Reshaping a nanobody against an Acidianus HTH protein

The starting design is a 114-residue nanobody that sits across a strand and neighboring loops and helices of an HTH domain-containing protein from Acidianus. All structures here are modeled, and every verdict on binding is a prediction drawn from them rather than a measurement.

Target: MRSVEKKVKFPDGREVDVFTIFKFVYGLSDSELEILKLLISTKGKLSAEDIASSLNISRNTVTKPINLLLSKGLVLRDKEKGKANGRPRLIYFATPDIYSKMLTDLQSIVNDSLKEISKIRKNT

Starting nanobody: QVQLQESGGGLVQAGGSLRLSCAASGSITDSDPAGWYRQAPGKQREFVAISQDDLKFYAGSVKGRFTISRDNAKNTVYLQMNSLEPEDTAVYYCNVIIDGRQYWGQGTQVTVSA

Predicted structure:
């Protein structure tokens, strides 16, 4: 499913998948992270059924994580076009330019952390 | 087919405010994602804000200072920008997603002087 992991090397020598950092930043569960990674890697729009099939899990187990990702602004929803009778299926996709959002959010946290550490250092 | 036109940019002193508008040539609803992005000279475009339904999300660097809103009767999306900083200087682009298609405006320049 995902063919290449991106790793960040920590000072103690651990190599950590970069998305694990964003699991912490956004407070994601493992299932939320896996769905997010799928939507990013696919670069397309998937129904809940498509997501469940791709992850080899039941449709019922993806609904809550999808809704949590929506509520965090990491995933957006649209209606599938072309259905007659006004019965659209919902499709999901990663927020446009999601990497820009991720970079901006991480940079803000780092900058704030550096400012706070600098204050502590000056007061000691 | 849908055209977006941004307006409301300009030159403003640090600490000032601007309100950007994005007028769509077609109908938009709350379920259509709408957002703002910006691009400073020599940088890649970056996310600023997005809205869908009752949910609004902001880049960390603008949270608390910028507010996205809509008036669907006017097919318009707004970005209220308060407490502007020189680092907010960029071309601001409106984005709307309708029936799975993205539409982008041509951008409006915002310049914040120290």
């Amino acid at each position: 499913m995902r063919s290449v992991e991106k790793k960040v090397k920590f000072p103690d020598g651990r190599e950590v998948d970069v998305f694990t950092i964003f699991k912490f930043v956004y407070g994601l569960s493992d299932s939320e992270l896996e769905i997010l990674k799928l939507l990013i890697s696919t670069k397309g729009k998937l129904s809940a059924e498509d997501i469940a099939s791709s992850l080899n899990i039941s449709r019922n187990t993806v609904t809550k994580p999808i809704n949590l990702l929506l509520s965090k602004g990491l995933v957006l929803r649209d209606k599938e076009k072309g259905k007659a009778n006004g019965r659209p299926r919902l499709i999901y996709f990663a927020t446009p330019d999601i990497y820009s959002k991720m970079l901006t959010d991480l940079q803000s946290i780092v900058n704030d952390s550096l400012k706070e550490i600098s204050k502590i250092r000056k007061n000691t | 087919q849908v055209q977006l036109q941004e307006s409301g940019g300009g030159l403003v002193q640090a600490g000032g405010s601007l309100r950007l508008s994005c007028a769509a040539s077609g109908s938009i609803t709350d379920s259509d994602p709408a957002g703002w992005y910006r691009q400073a000279p020599g940088k890649q475009r970056e996310f600023v804000a997005i809205s869908q339904d009752d949910l609004k999300f902001y880049a960390g660097s603008v949270k608390g200072r910028f507010t996205i809103s809509r008036d669907n009767a006017k097919n318009t999306v707004y970005l209220q920008m308060n407490s502007l900083e020189p680092e907010d200087t960029a071309v601001y682009y409106c984005n709307v997603i309708i029936d799975g298609r993205q539409y982008w405006g041509q951008g409006t320049q915002v310049t914040v002087s120290a």

Numbering runs sequentially along each chain, without an antibody scheme. The binder's Pro33 in CDR1 and Ile50 and Gln52 in CDR2 gather around the target's Leu76. CDR3 reaches the target's Lys45, Asp78, Lys81, Phe93 and Pro96, while the framework meets its Pro96, Asp97 and the helix carrying Ser100. Each step makes swaps in the incumbent, the best binder so far, and is judged against it.

Does Ile50→Tyr/Asp53→Asn/Leu55→Tyr reduce the binder's affinity for the target? Yes, predicted affinity falls sharply. Ile50 rests on the target's Leu76, Asp53 forms a salt bridge with its Arg77, and Leu55 grazes its Leu70 and Ser71. The variant finds no reliable pose, so added bulk and lost charge are both possible causes.

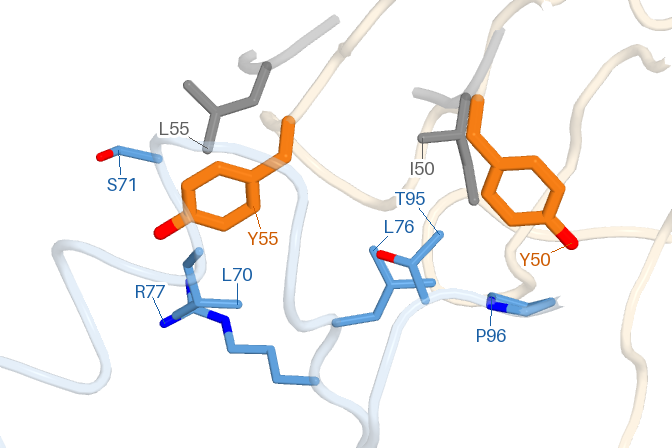
Ile50→Tyr and Leu55→Tyr near the target's Leu70, Ser71 and Leu76, with old side chains gray, new ones orange and target residues blue. The close-ups each come from a single predicted structure, whose polar contacts are dashed; the description keeps to bonds found in a majority of the models.

Say we engineer Ser31→Asn/Ile50→Leu/Asp53→Tyr into the binder. Gain, loss, or no real change in binding? No real change is predicted. Leu50 keeps the target's Leu76 and adds Gly73, while Asn31 only brushes the target. Tyr53 trades the salt bridge for hydrogen bonds and packing with the same Arg77, suggesting that this arginine accepts more than one kind of partner.

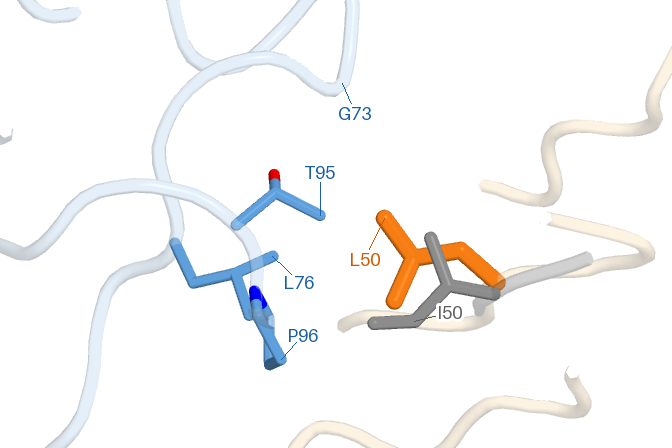
Ile50→Leu beside the target's Gly73, Leu76, Thr95 and Pro96.

Does Gln52→Asn/Ile98→Thr confer improved recognition of the target? Yes, modeled recognition improves, and both swaps are kept. Asn52 stops packing on the target's Arg77 but still bonds to its backbone and rests on Leu76. Thr98 just reaches the target's Asp78. The binder's Ser31 and Pro33 gain contacts along this strand as some framework contacts go, so the shorter amide may let CDR1 settle closer, though neither swap is tested alone.

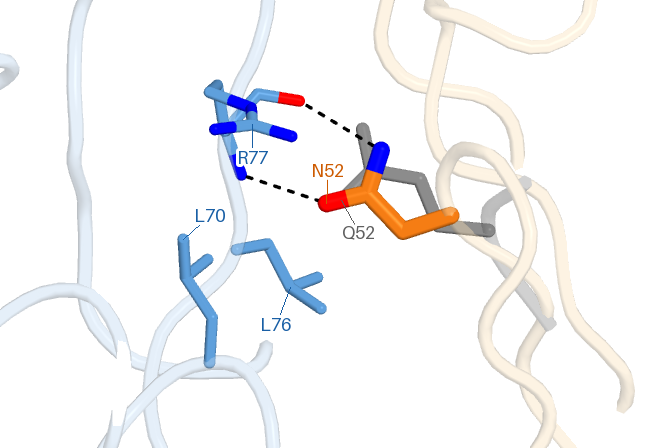
Gln52→Asn beside the target's Leu70, Leu76 and Arg77.

Does the Ser31→Asp variant represent an improvement in binding to the target? Yes, a predicted improvement, and it becomes the incumbent. Where serine merely lies against the target's Lys79, aspartate forms a salt bridge with it, the likely source of the gain. The binder's Tyr37 and Phe47 also recover framework contacts.

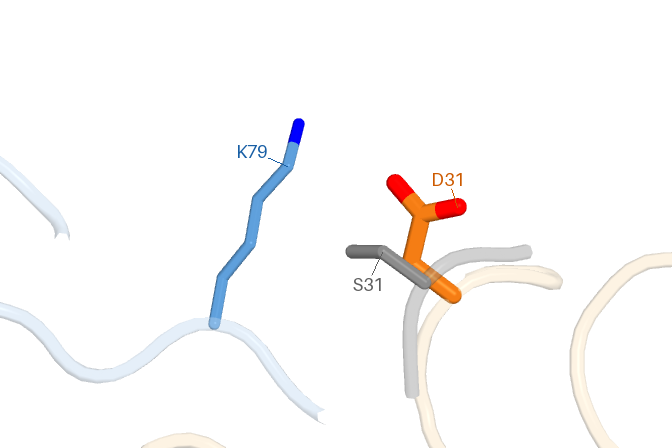
Ser31→Asp beside the target's Lys79.

Is Asp31→Leu/Leu55→Phe/Phe57→Met an upgrade over the incumbent for binding? No, it is a steep predicted downgrade, with no dependable pose. Leucine cannot keep the salt bridge to the target's Lys79, and methionine replaces a ring lying across its Ser71, Lys72 and Gly73. Either could matter, as could the larger residue at 55.

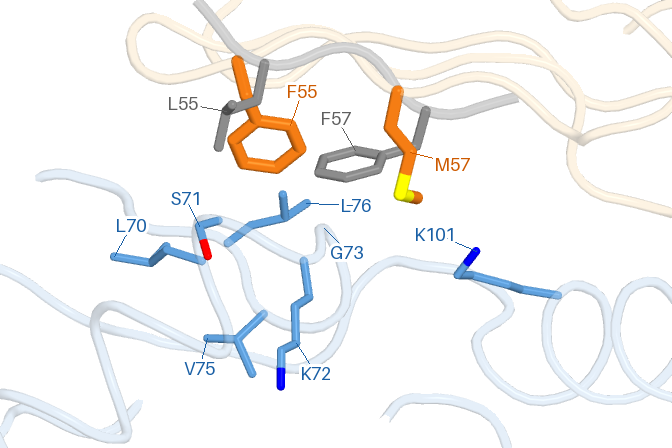
Phe57→Met and Leu55→Phe near the target's Leu70, Ser71, Lys72 and Gly73.

Does Asn52→Gly/Asp53→Ser/Ile97→Asn weaken affinity for the target? Yes, computed affinity drops heavily, and no trustworthy pose emerges. The swaps remove both side chains that hold the target's Arg77 and make polar a residue that packs on its Phe93 and Pro96. Their separate costs are unknown.

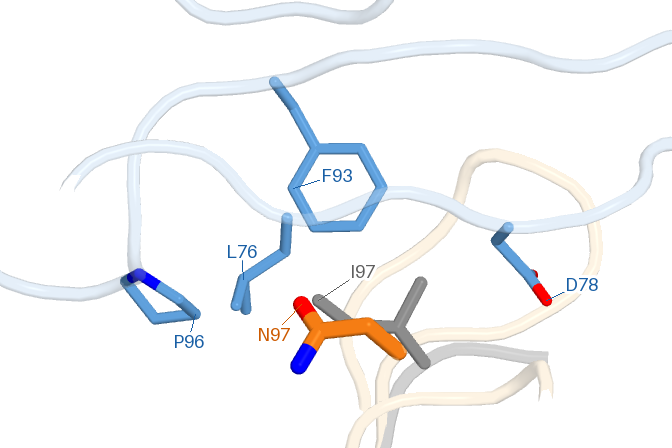
Ile97→Asn, laid onto the earlier design's pose, near the target's Leu76, Asp78, Phe93 and Pro96.

Say we put Ile50→Phe into the binder. Gain, loss, or no real change? A large predicted loss. Isoleucine packs on the target's Leu76, whereas phenylalanine leaves the binder without a convincing pose. Since the variant with leucine holds up and the one with tyrosine does not, the space here seems too tight for an aromatic ring.

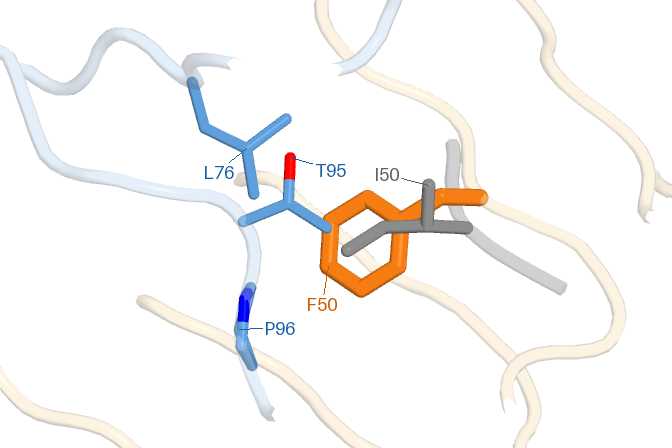
Ile50→Phe beside the target's Leu76, Thr95 and Pro96.

Does Thr29→Ser/Asn95→Met/Ile97→Val improve recognition of the target? Yes, predicted recognition improves, and all three swaps carry forward. Position 29 has no lasting contact either way. Met95 packs on the target's Pro96 as asparagine does, but its nonpolar chain may suit that ring better. Val97 keeps the target's Phe93 while releasing Asp78 and Pro96. The binder's Asp99 gains a backbone bond to the target's Lys45, and Gly100 loses one to Asp78. No single swap can claim the gain.

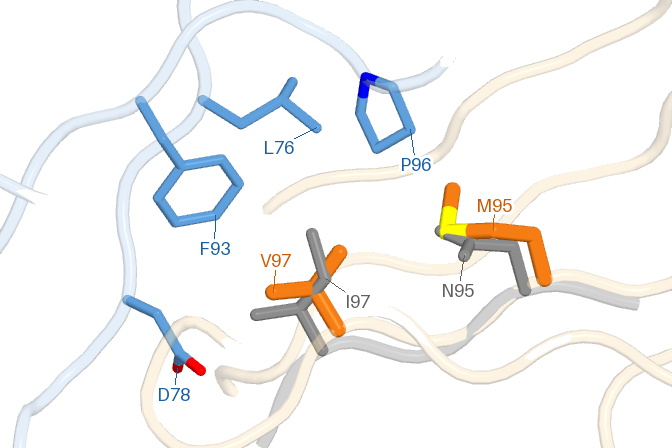
Ile97→Val and Asn95→Met near the target's Leu76, Asp78, Phe93 and Pro96.

Is the Ile50→Phe/Asn52→Tyr/Gln102→Val variant an improvement in binding? No, a major regression is predicted. Phe50 spreads onto the target's Gly73 and Thr95, and Val102 stays on its Pro96. Tyr52 reaches the target's Leu70 but loses the bond to Arg77's backbone, and the binder's Asp31 and Pro33 lose packing. The rings may be wedging CDR1 away.

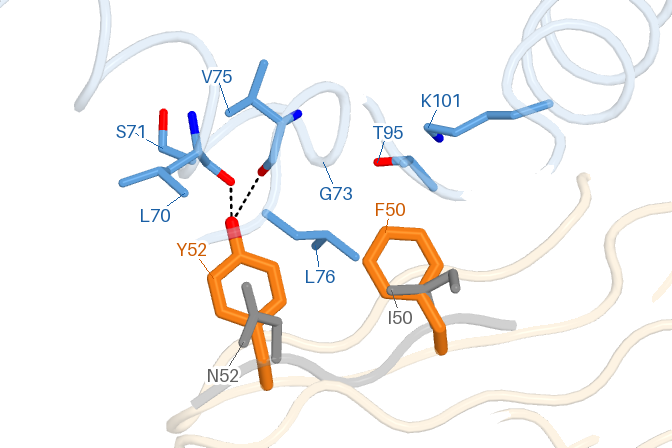
Asn52→Tyr and Ile50→Phe near the target's Leu70, Gly73, Leu76 and Thr95.

Is Asp31→Ser/Phe57→Tyr an upgrade over the incumbent? No, it is a predicted downgrade. Tyr57 gains a hydrogen bond to the backbone of the target's Leu70, but Ser31 gives up the salt bridge with its Lys79. That undoes an earlier gain and plausibly explains the result, leaving tyrosine's own effect unclear.

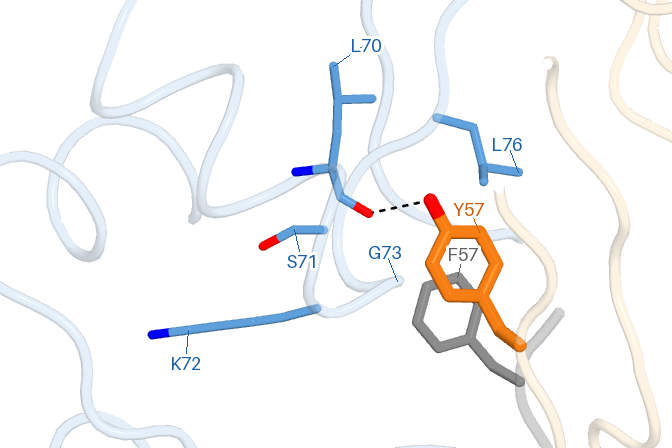
Phe57→Tyr beside the target's Leu70, Ser71, Lys72, Gly73 and Leu76.

Does Pro33→Tyr reduce affinity for the target? Yes, modeled affinity falls a long way. Proline nestles among the target's Leu76, Asp78 and Phe93, and with tyrosine no credible pose remains. The site probably needs a compact residue, and may benefit from proline's stiff backbone.

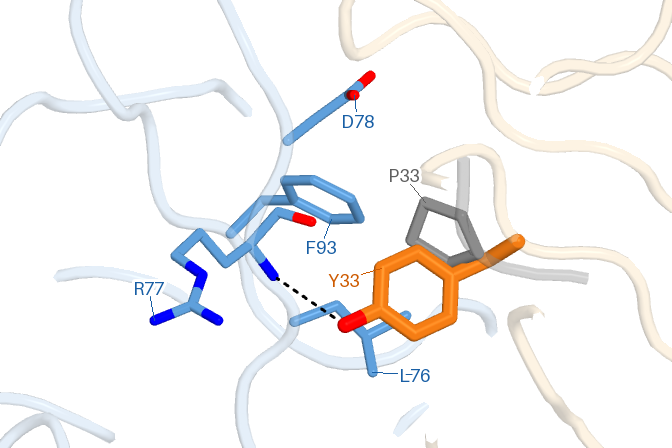
Pro33→Tyr beside the target's Leu76, Arg77, Asp78 and Phe93.

Say we build in Pro33→Gly/Asp99→Ser. Gain, loss, or no real change? A heavy predicted loss. Gly33 hardly reaches the target's Leu76 and leaves Asp78 and Phe93. Ser99 keeps its backbone bonds to the target's Lys45 and Asp78 but lets go of Lys81. Emptying proline's niche is a likely cost, though serine may contribute.

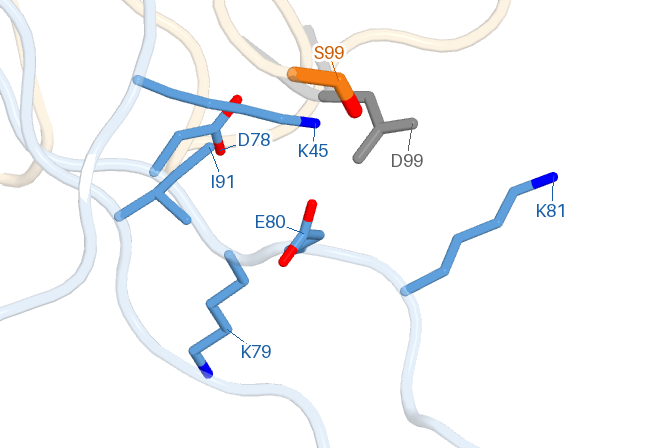
Asp99→Ser near the target's Lys45, Asp78, Glu80 and Lys81.

Does Ser27→Glu/Asn52→Phe confer better recognition of the target? No, predicted recognition worsens greatly, and the pose becomes uncertain. Ser27 has no regular target contact, so suspicion falls on Phe52, which is bulky and cannot make asparagine's hydrogen bond to the backbone of the target's Arg77.

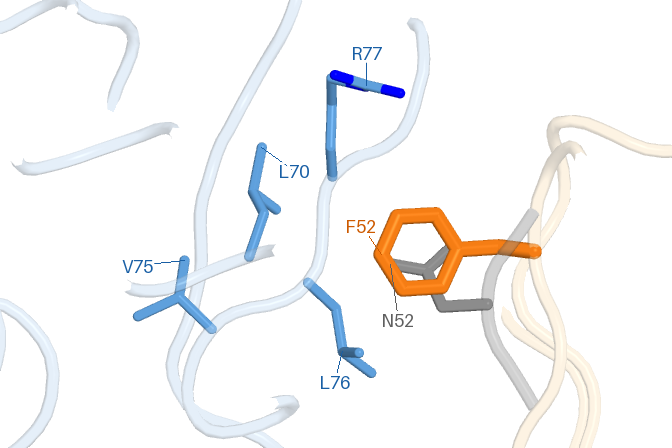
Asn52→Phe beside the target's Leu70, Val75, Leu76 and Arg77.

Does the Asp32→Gln variant represent an improvement in binding? No, a predicted regression. Asp32 lies near the target's like-charged Asp78, and glutamine removes that apparent repulsion while only skimming the same residue. Nothing notable is lost elsewhere, so the contacts do not explain the decline.

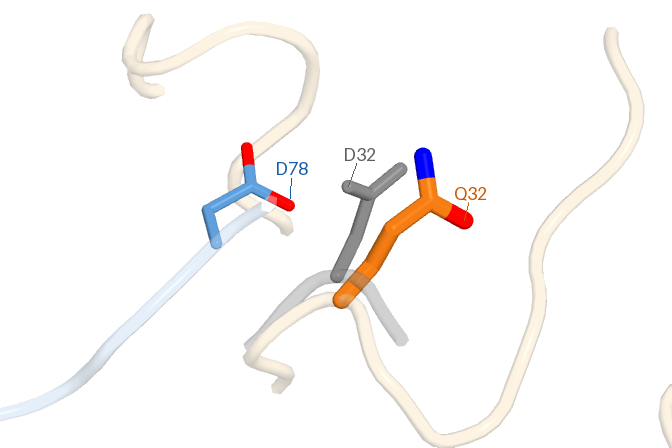
Asp32→Gln beside the target's Asp78.

Is Asn52→Pro/Gly100→Leu an upgrade for binding? No, it is a severe predicted downgrade. Leu100 makes far more contact than glycine, packing on the target's Asp78, Glu80 and Ile91. Pro52, however, loses the bond to the backbone of the target's Arg77, and the binder's Pro33 comes away from Asp78 and Phe93. The new packing apparently cannot offset these losses, and may help cause them.

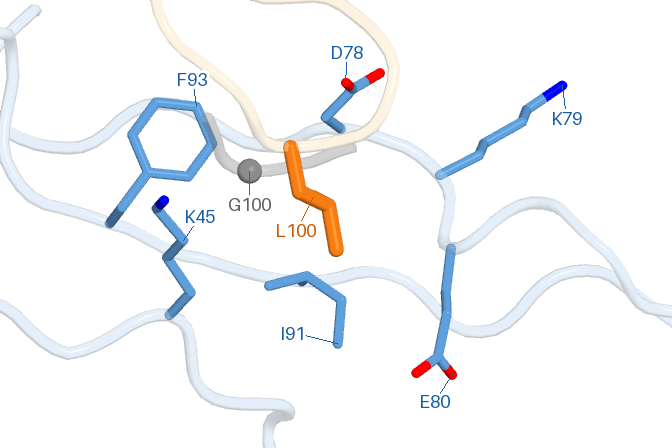
Gly100→Leu near the target's Lys45, Asp78, Glu80, Ile91 and Phe93.

Does Asp99→Gln lower affinity for the target? No, predicted affinity seems steady, and the incumbent stays. Glutamine replaces a like-charge encounter with the target's Glu80 by packing, and keeps the bonds to Lys45 and Lys81. It loses the backbone bond to the target's Asp78 and the packing on Lys81, so the effects may cancel.

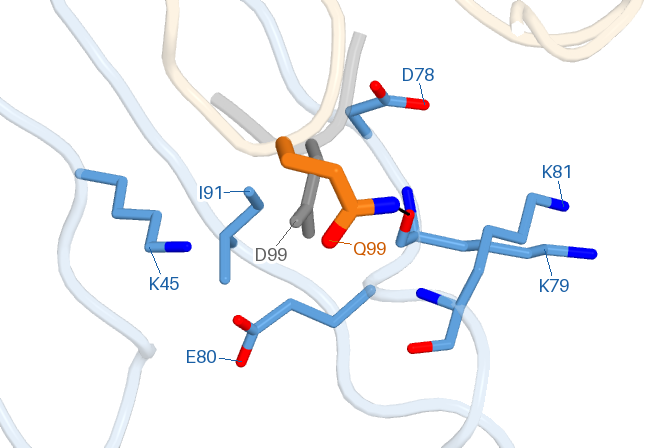
Asp99→Gln near the target's Lys45, Asp78, Glu80 and Lys81.

Say we introduce Asn52→Gln/Met95→Asn. Gain, loss, or no real change? A predicted loss. Both restored residues make their original contacts, Gln52 with the target's Leu76 and Arg77, and Asn95 with its Pro96. Yet the binder's Asp31 stops packing on the target's Lys79, and Pro33 leaves Phe93. This supports keeping Asn52 and Met95 together, without separating their contributions.

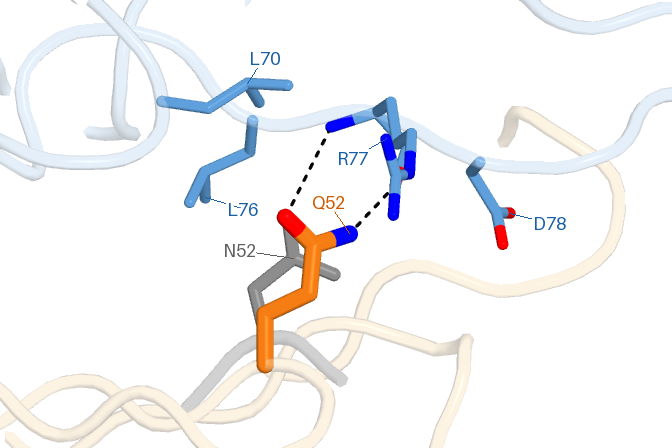
Asn52→Gln beside the target's Leu70, Leu76, Arg77 and Asp78.

The best design overall carries Thr29→Ser/Ser31→Asp/Gln52→Asn/Asn95→Met/Ile97→Val/Ile98→Thr. It has a confidently modeled interface and is predicted to bind far better than the start.

Final nanobody: QVQLQESGGGLVQAGGSLRLSCAASGSISDDDPAGWYRQAPGKQREFVAISNDDLKFYAGSVKGRFTISRDNAKNTVYLQMNSLEPEDTAVYYCMVVTDGRQYWGQGTQVTVSA

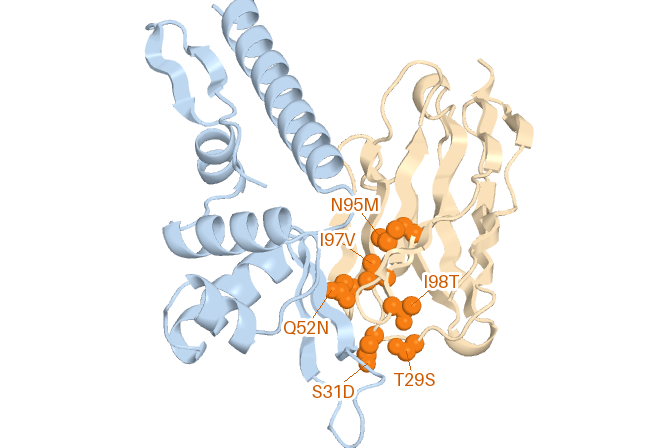
The whole final complex, with the target pale blue, the binder pale orange and side chains that differ from the start as orange spheres.

What does this target want from a binder? The predictions favor a close fit along its strand from Leu76 to Lys79. On the binder, that means compact proline at 33, an aliphatic residue at 50, asparagine at 52 to bond with the backbone of the target's Arg77, and aspartate at 31 to pair with its Lys79. Binder position 53 also engages that arginine, through aspartate or possibly tyrosine.

Around this core, the models favor nonpolar Met95 and Val97 against the target's Pro96 and Phe93, although these arrive as a package. The binder's Phe57 remains over the target's Ser71 to Gly73, and framework Tyr37, Arg45 and Phe47 hold its Pro96 to Lys101 stretch. Binder position 99 accepts aspartate or glutamine, while Asp32 fares better than glutamine despite its like-charged neighbor.

The predictions argue against aromatic rings at binder positions 33, 50 and 52, and, on evidence from combined swaps, against glycine at 33 or any residue at 52 that gives up the hydrogen bond. Neither extra contact nor removing a like charge is enough by itself to improve predicted binding.